# Changing a nanobody's loops against a Bacillota transcriptional protein

The target was a transcriptional protein from Bacillota, or possibly one domain of it. The binder, a nanobody (VHH), was modelled against a site made largely of two helical stretches and a loop.

Target sequence: MDKILSLLRNNARLSHRELGVMLGISEAEAALRIKKLEDEGIIKGYLTICNESKIDQAPVHAMIELKVVPMKEFGFQDIANRVVALEAVDSVYLMAGDYDLAVFVKGKTMQEVATFVAKRLATLDSVISTNTHFILNKYKENGIMLEDGSTQDIRSTLKSE

Starting nanobody: EVQLVESGGGLVQPGGSLRLSCAASGFTFRNHAMSWVRQAPGKGLEWIGRIDLGDYTEYNPSLQSLVTISRDNSKNTLYLQMNSLRAEDTATYYCARNDPADPFEFEYWGQGTTVTVSS

Backbone model:
């Protein structure tokens, strides 16, 4: 893996100057390398991973199993392209196993998610069935632990010495 | 604040063509489905079509041979191209931002731009 990609995957907020120091290159060279990775489509974007349990009005999340009929000349690509175009959709994965696509969605309420599944997913021509799984809690996402390791009572810690 | 501002309306001859624009601001334009809706004088609202993410379009079947919806995400602008215009296409044309879940519900509307088709 490219060293600059590894550093950015651990901390995407590293400045070009910081990356230059870590890599033994100039700030300008670090900037050029990042720009090149972005232009080539190797870096597609940057995300902030949040513990939504600490945020008021966090969205409801669901994973939807889709079973579909693949198109003869396009396989699953045509249906995947249609699903990624829907604004409530966060992620789409082609799956091995009992269903074909895992579709992750968000909405303001469970009713909004259910409406989306009924009116936008289940109505797609090649969709055989949907199965909705509401996500009740997220413990770890993209390698980031969302529950703190502990909230220590500082008084308890001091007394144990 | 979400704002949608239509432009490009006016007087056009029967058989002519017209392109309407909708300038969007106050939200991440490329991440939302957008629609065109029209209202002829004394008539109800008529949905023209929608553009989803990735530029997938869906049209009112009665209009689909006459209209094309497109957008330019770099300019935050939605377009409606209308061809072979008839007197019955005289209406106020609105752009609207779609509800994320219900394809025929709209969260925000523009003020509209008026198109008059007459000799």
């Amino acid at each position: 893996m490219d060293k600059i990609l590894s550093l950015l995957r651990n901390n995407a907020r590293l400045s070009h100057r910081e990356l230059g120091v870590m890599l033994g290159i100039s700030e300008a060279e670090a900037a050029l390398r990042i720009k090149k990775l972005e232009d080539e489509g190797i870096i597609k974007g940057y995300l902030t991973i949040c513990n939504e349990s600490k945020i008021d009005q966090a969205p409801v999340h669901a994973m939807i199993e889709l079973k579909v009929v693949p198109m003869k000349e396009f396989g699953f690509q045509d249906i995947a392209n249609r699903v990624v175009a829907l604004e409530a959709v966060d992620s789409v994965y082609l799956m091995a196993g009992d269903y074909d696509l895992a579709v992750f969605v968000k909405g303001k309420t469970m009713q909004e998610v259910a409406t989306f599944v009924a009116k936008r997913l289940a109505t797609l021509d090649s969709v055989i069935s949907t199965n909705t799984h509401f996500i009740l809690n997220k413990y770890k996402e993209n390698g980031i632990m969302l529950e703190d390791g502990s909230t220590q009572d500082i008084r308890s810690t001091l007394k144990s010495e | 604040e979400v704002q949608l501002v239509e432009s490009g309306g006016g007087l056009v001859q029967p058989g002519g063509s017209l392109r309407l624009s909708c300038a969007a601001s106050g939200f991440t334009f490329r991440n939302h489905a957008m629609s065109w809706v029209r209202q002829a004088p004394g008539k109800g609202l008529e949905w023209i079509g929608r553009i989803d993410l990735g530029d997938y379009t869906e049209y009112n079947p009665s209009l689909q041979s006459l209209v094309t919806i497109s957008r330019d995400n770099s300019k935050n602008t939605l377009y409606l191209q209308m061809n072979s215009l008839r007197a019955e296409d005289t209406a106020t044309y609105y752009c609207a931002r779609n509800d994320p879940a219900d394809p025929f519900e709209f969260e925000y509307w523009g003020q509209g731009t008026t198109v008059t088709v007459s000799s």

Numbering is sequential along each chain and follows no antibody scheme. At the start, the nanobody's CDR1 met target E87 in the loop, CDR2 lay against target R82, A85, E87 and R120, and CDR3 reached from target E87 to the helix bearing E112, T115, F116, K119 and R120. All structures were computed, and each change was judged by how a prediction rated the interface, with nothing measured.

## Candidate 1: L53F

L53F, in CDR2, was predicted to be severely damaging. The leucine had rested against target A85 and E87 while its backbone hydrogen-bonded to that of A85. With phenylalanine, the model could not place the nanobody reliably. The ring may have been too bulky for a spot where the backbones came so close.

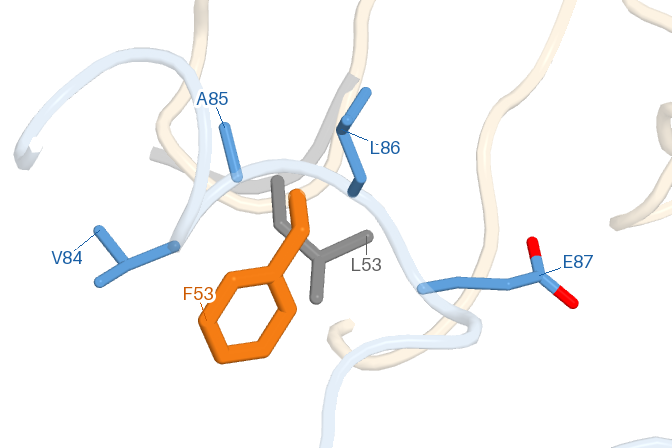
L53F laid onto the earlier design's pose, with the old side chain gray, the new one orange and target V84, A85, L86 and E87 blue. In every panel, a dashed line is a polar contact in that particular model; only those that persist from model to model count as bonds in the text.

## Candidate 2: A33R

With A33R in CDR1, the nanobody was far less likely to bind, by the model. The alanine had made a backbone hydrogen bond to target E87, and the variant had no dependable pose. Arginine might seem a natural partner for glutamate, but there was probably too little room for it.

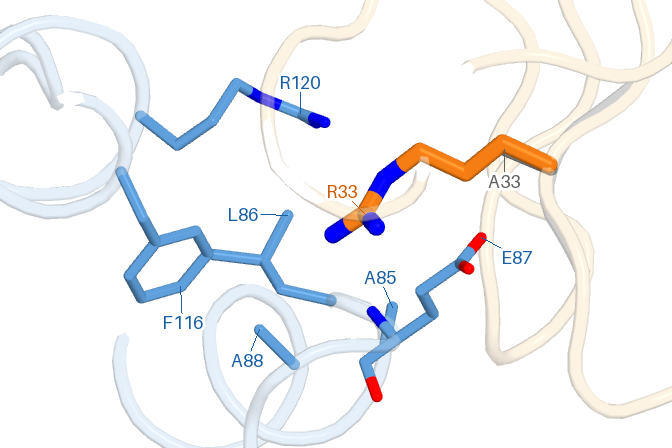
A33R laid onto the earlier design's pose, among target A85, L86, E87, A88, F116 and R120.

## Candidate 3: A101F

The CDR3 change A101F was predicted to be advantageous, and this candidate replaced the starting design as the running best. Alanine had touched target T115 and F116. Phenylalanine kept F116 and reached target A88, V105, K106, G107 and E112, suggesting that it filled a recess between loop, strand and helix. An aromatic ring can bury much more of such a surface than a methyl group can.

Nearby, binder P100 gained contact with target A88, and binder D102 with target T115. Binder R50 also no longer sat close to the similarly charged target R82.

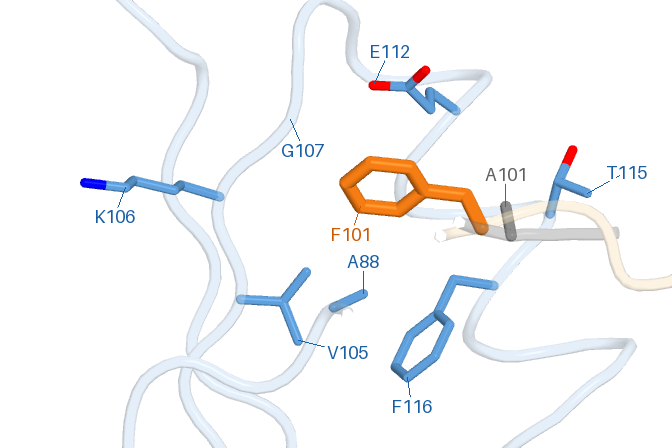
A101F with target A88, V105, K106, G107, E112, T115 and F116.

## Candidate 4: F104E

F104E, also in CDR3, was predicted to be tolerated, without a gain, and was not kept. The phenylalanine had no consistent contact with the target, whereas glutamate formed a salt bridge with target K119. Binder R50, however, was again near target R82. An exposed charge pair often adds little, since water already solvates both partners well.

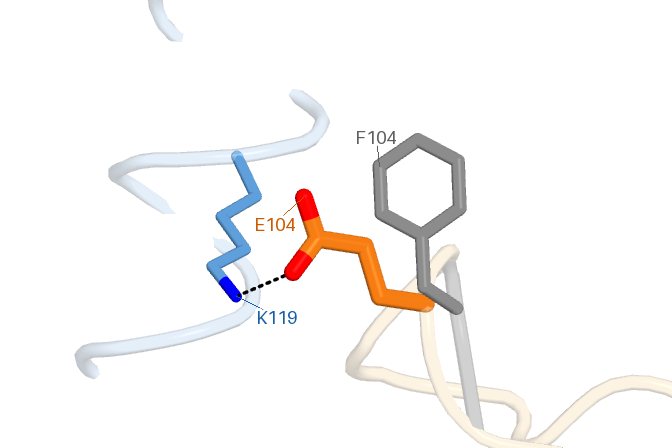
F104E beside target K119.

## Candidate 5: D52L

By the model, D52L in CDR2 left the nanobody less likely to bind than the running best. Aspartate had formed salt bridges with target R82 and R120, while leucine only leaned on target A85. Binder E58 took over pairing with those arginines, and binder P100 lost target A88. A negative charge supplied from elsewhere apparently did not fully replace the one at position 52.

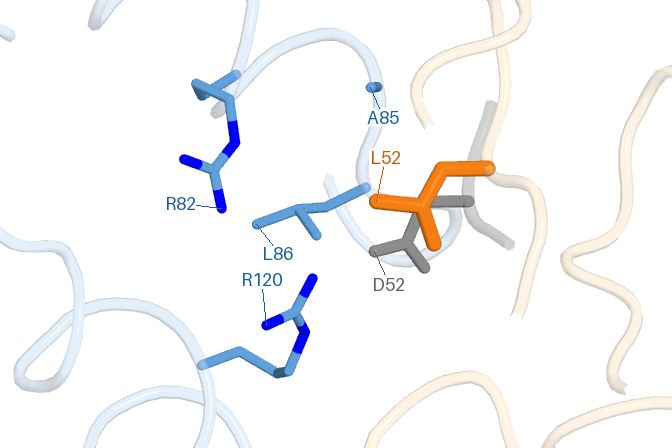
D52L with target R82, A85, L86 and R120.

## Candidate 6: Y56A

Y56A was predicted to be damaging. This CDR2 tyrosine had covered target N81, R82 and A85, but alanine only grazed A85. Binder D52 gained contact with target A85, while binder P100 lost target A88. The likely cost was the loss of a broad ring lying against the helix.

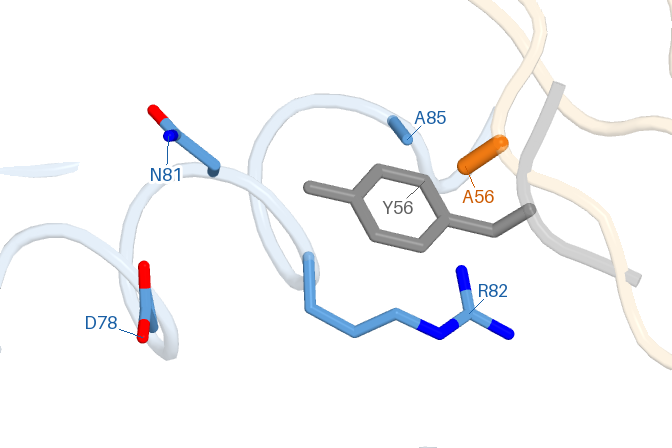
Y56A with target D78, N81, R82 and A85.

## Candidate 7: P100L

The model found the nanobody much less likely to bind with P100L in CDR3. Proline had nestled against target E87 and A88, and no convincing complex emerged with leucine. Because proline restricts the backbone, it may have shaped the loop that presented neighbouring F101.

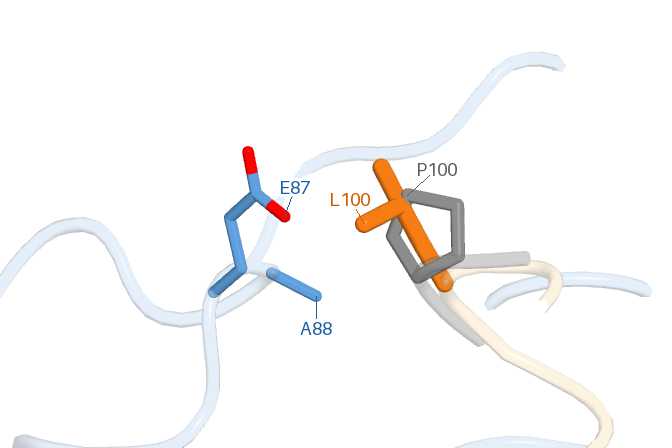
P100L next to target E87 and A88.

## Candidate 8: A33V

A33V was predicted to be damaging and was dropped. The backbone hydrogen bond to target E87 survived, so the contacts did not explain the decline. A branched, wholly nonpolar side chain may have been a poor neighbour for that glutamate.

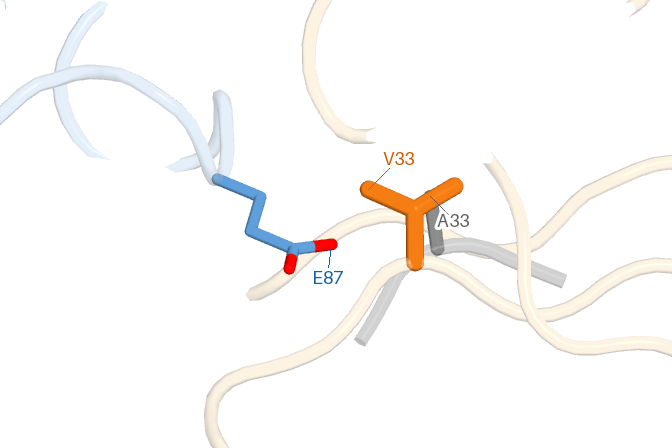
A33V beside target E87.

## Candidate 9: E107V

E107V, late in CDR3, made the nanobody more likely to bind, by the model, and joined A101F in the running best. Neither glutamate nor valine touched the target consistently, so the contacts offered no explanation. An indirect effect on loop shape or overall charge was possible.

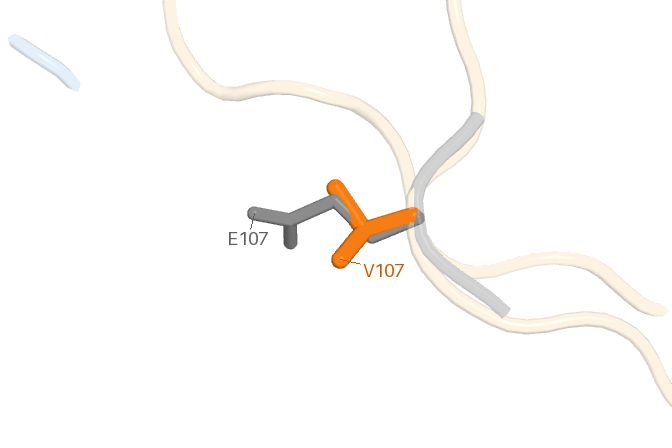
E107V, with no target residue near enough to be drawn.

## Candidate 10: A33T

A33T was predicted to be advantageous and was carried forward with A101F and E107V. Threonine kept the backbone hydrogen bond to target E87, and binder E58 gained a salt bridge with target R82.

Threonine resembles valine in shape but has a hydroxyl in place of a methyl. Taken with the valine and arginine results, this suggested a preference for a compact, polar side chain. The three changes were made on different backgrounds, though, and no target contact was seen for the hydroxyl itself.

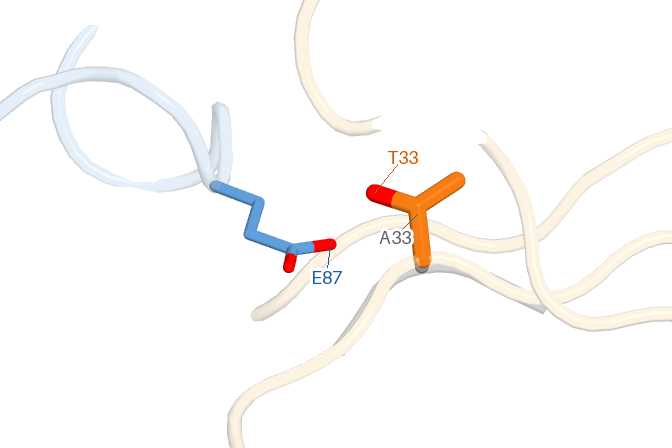
A33T beside target E87.

## Candidate 11: F104E

Repeated on the updated running best, F104E was again predicted to be neutral and was left out. As before, glutamate paired with target K119 where phenylalanine had made no lasting contact. Binder D102 already engaged that lysine, which may have left little for another acid to add.

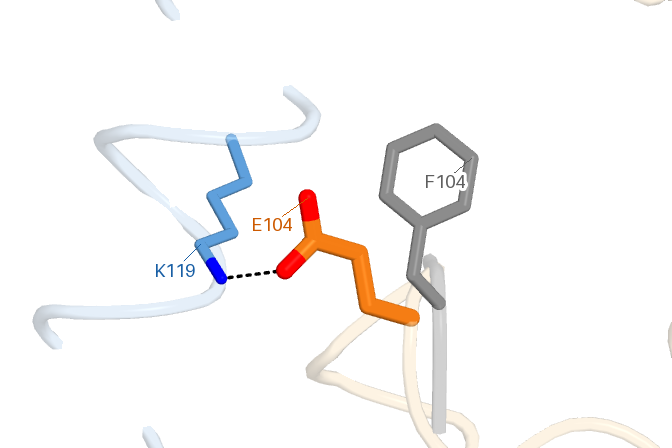
F104E and target K119.

## Candidate 12: P100F

P100F was predicted to be highly damaging. Where proline had fitted against target E87 and A88, phenylalanine left the model without a trustworthy arrangement of the chains. Since leucine had done the same, hydrophobic bulk seemed no substitute for proline's compact shape or rigidity.

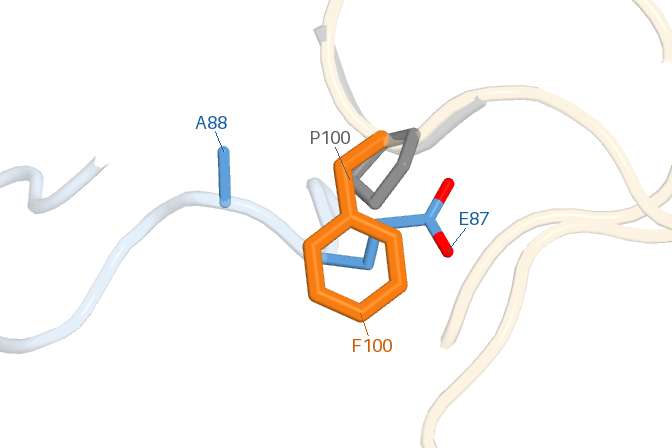
P100F next to target E87 and A88.

## Candidate 13: H32K

With H32K in CDR1, the nanobody was about as likely to bind, by the model, and the running best stood. Histidine had lain against target E87 and hydrogen-bonded to it, whereas lysine only brushed it. Either those contacts were dispensable, or a looser attraction between opposite charges made up for them.

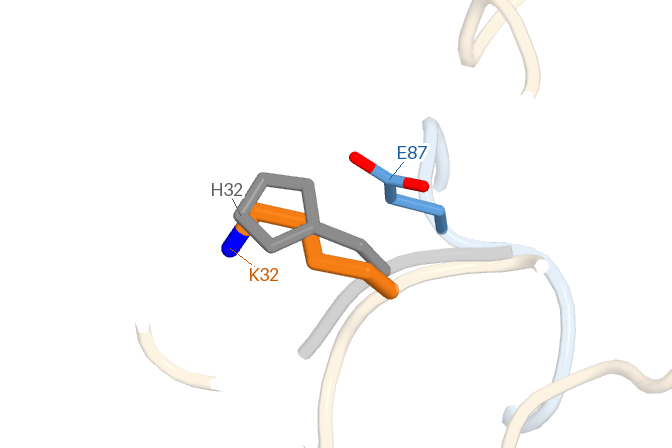
H32K beside target E87.

## Candidate 14: D52S

D52S made binding far less likely, by the model. Serine is short and uncharged, so it could not reproduce the aspartate's salt bridges to target R82 and R120, and no reliable pose was found. Together with D52L, this pointed to the charge as important. Leucine may have suffered less because it touched target A85 while binder E58 compensated.

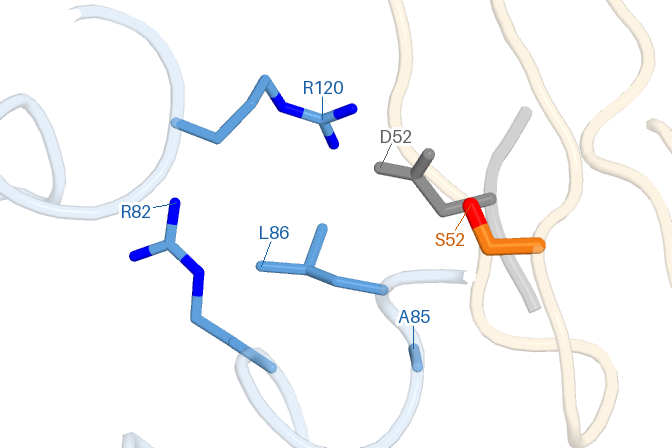
D52S with target R82, A85, L86 and R120.

## Candidate 15: N98K

N98K, at the start of CDR3, was predicted to be strongly damaging. Asparagine had made only glancing contact with target E87, yet with lysine the model could not settle on a complex. So faint a contact did not explain the loss. The asparagine may instead have supported the loop from within.

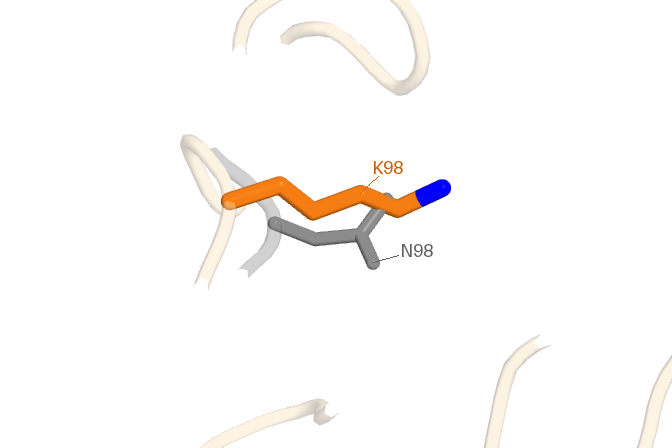
N98K, with no target residue within drawing range.

## Candidate 16: F101A

The reversion F101A left the nanobody less likely to bind, by the model, so phenylalanine stayed. Alanine touched target E112, T115 and F116 but gave up A88, K106 and G107, and binder P100 lost target A88 too. This mirrored candidate 3 and suggested that the ring's reach still mattered with T33 and V107 present in the binder.

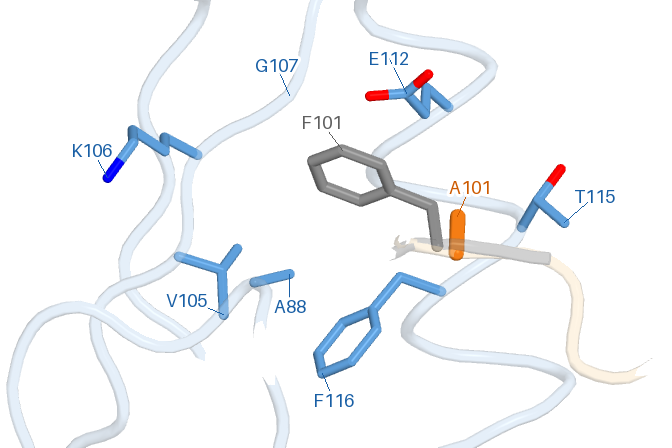
F101A with target A88, V105, K106, G107, E112, T115 and F116.

## Candidate 17: H32Y

H32Y was predicted to be very damaging and was discarded. Tyrosine still lay against target E87 but lacked histidine's hydrogen bond. Lysine had also lost that bond and was tolerated, so the bond alone could not account for the result. The larger ring, or its inability to carry a positive charge, was a more plausible cause.

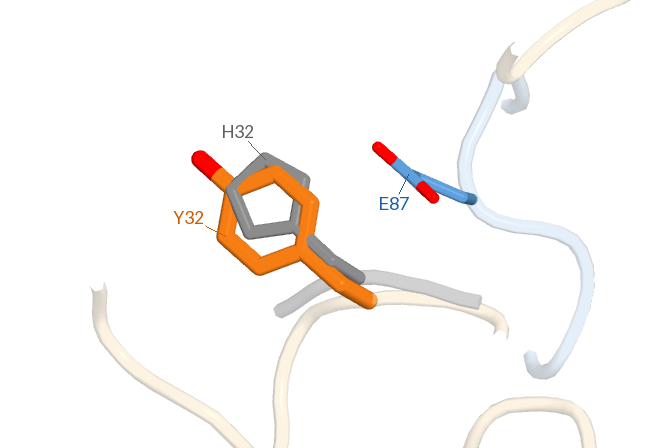
H32Y beside target E87.

## The final design and what the predictions favored

The best design overall was candidate 10, carrying A33T, A101F and E107V. By the model, it was far more likely to bind than the starting nanobody, and its interface was predicted with confidence.

Final nanobody: EVQLVESGGGLVQPGGSLRLSCAASGFTFRNHTMSWVRQAPGKGLEWIGRIDLGDYTEYNPSLQSLVTISRDNSKNTLYLQMNSLRAEDTATYYCARNDPFDPFEFVYWGQGTTVTVSS

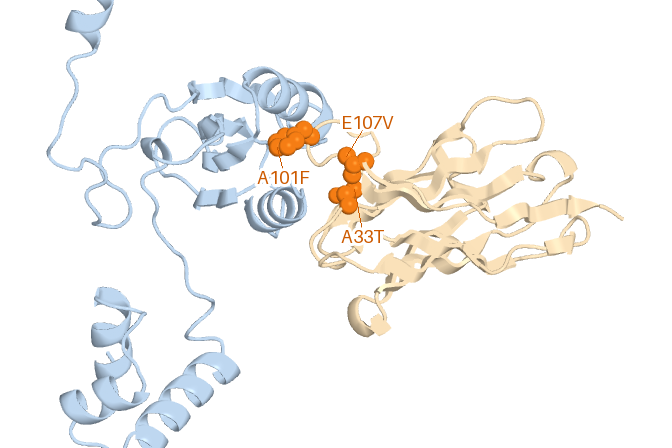
The whole final complex, with the target pale blue, the binder pale orange and side chains that differ from the start as orange spheres.

Across the target's helices and neighbouring strand, the predictions favored well-placed rings and an acid. Binder F101 spanned the surface from target A88 to K106, G107 and F116, binder Y56 covered target N81, R82 and A85, and binder D52 paired with target R82 and R120.

Around target E87, they favored a close fit, with leucine at binder position 53, proline at 100, threonine at 33 and histidine or lysine at 32. They also preferred asparagine to lysine at binder position 98 and valine to glutamate at 107, for reasons the contacts did not reveal.

An extra salt bridge from binder position 104 brought no predicted benefit. The changes to avoid, by the model, were removing the charge at binder position 52, trimming the rings at 56 or 101, and crowding the target's E87 loop with tyrosine at 32, valine or arginine at 33, or larger side chains at 53 and 100.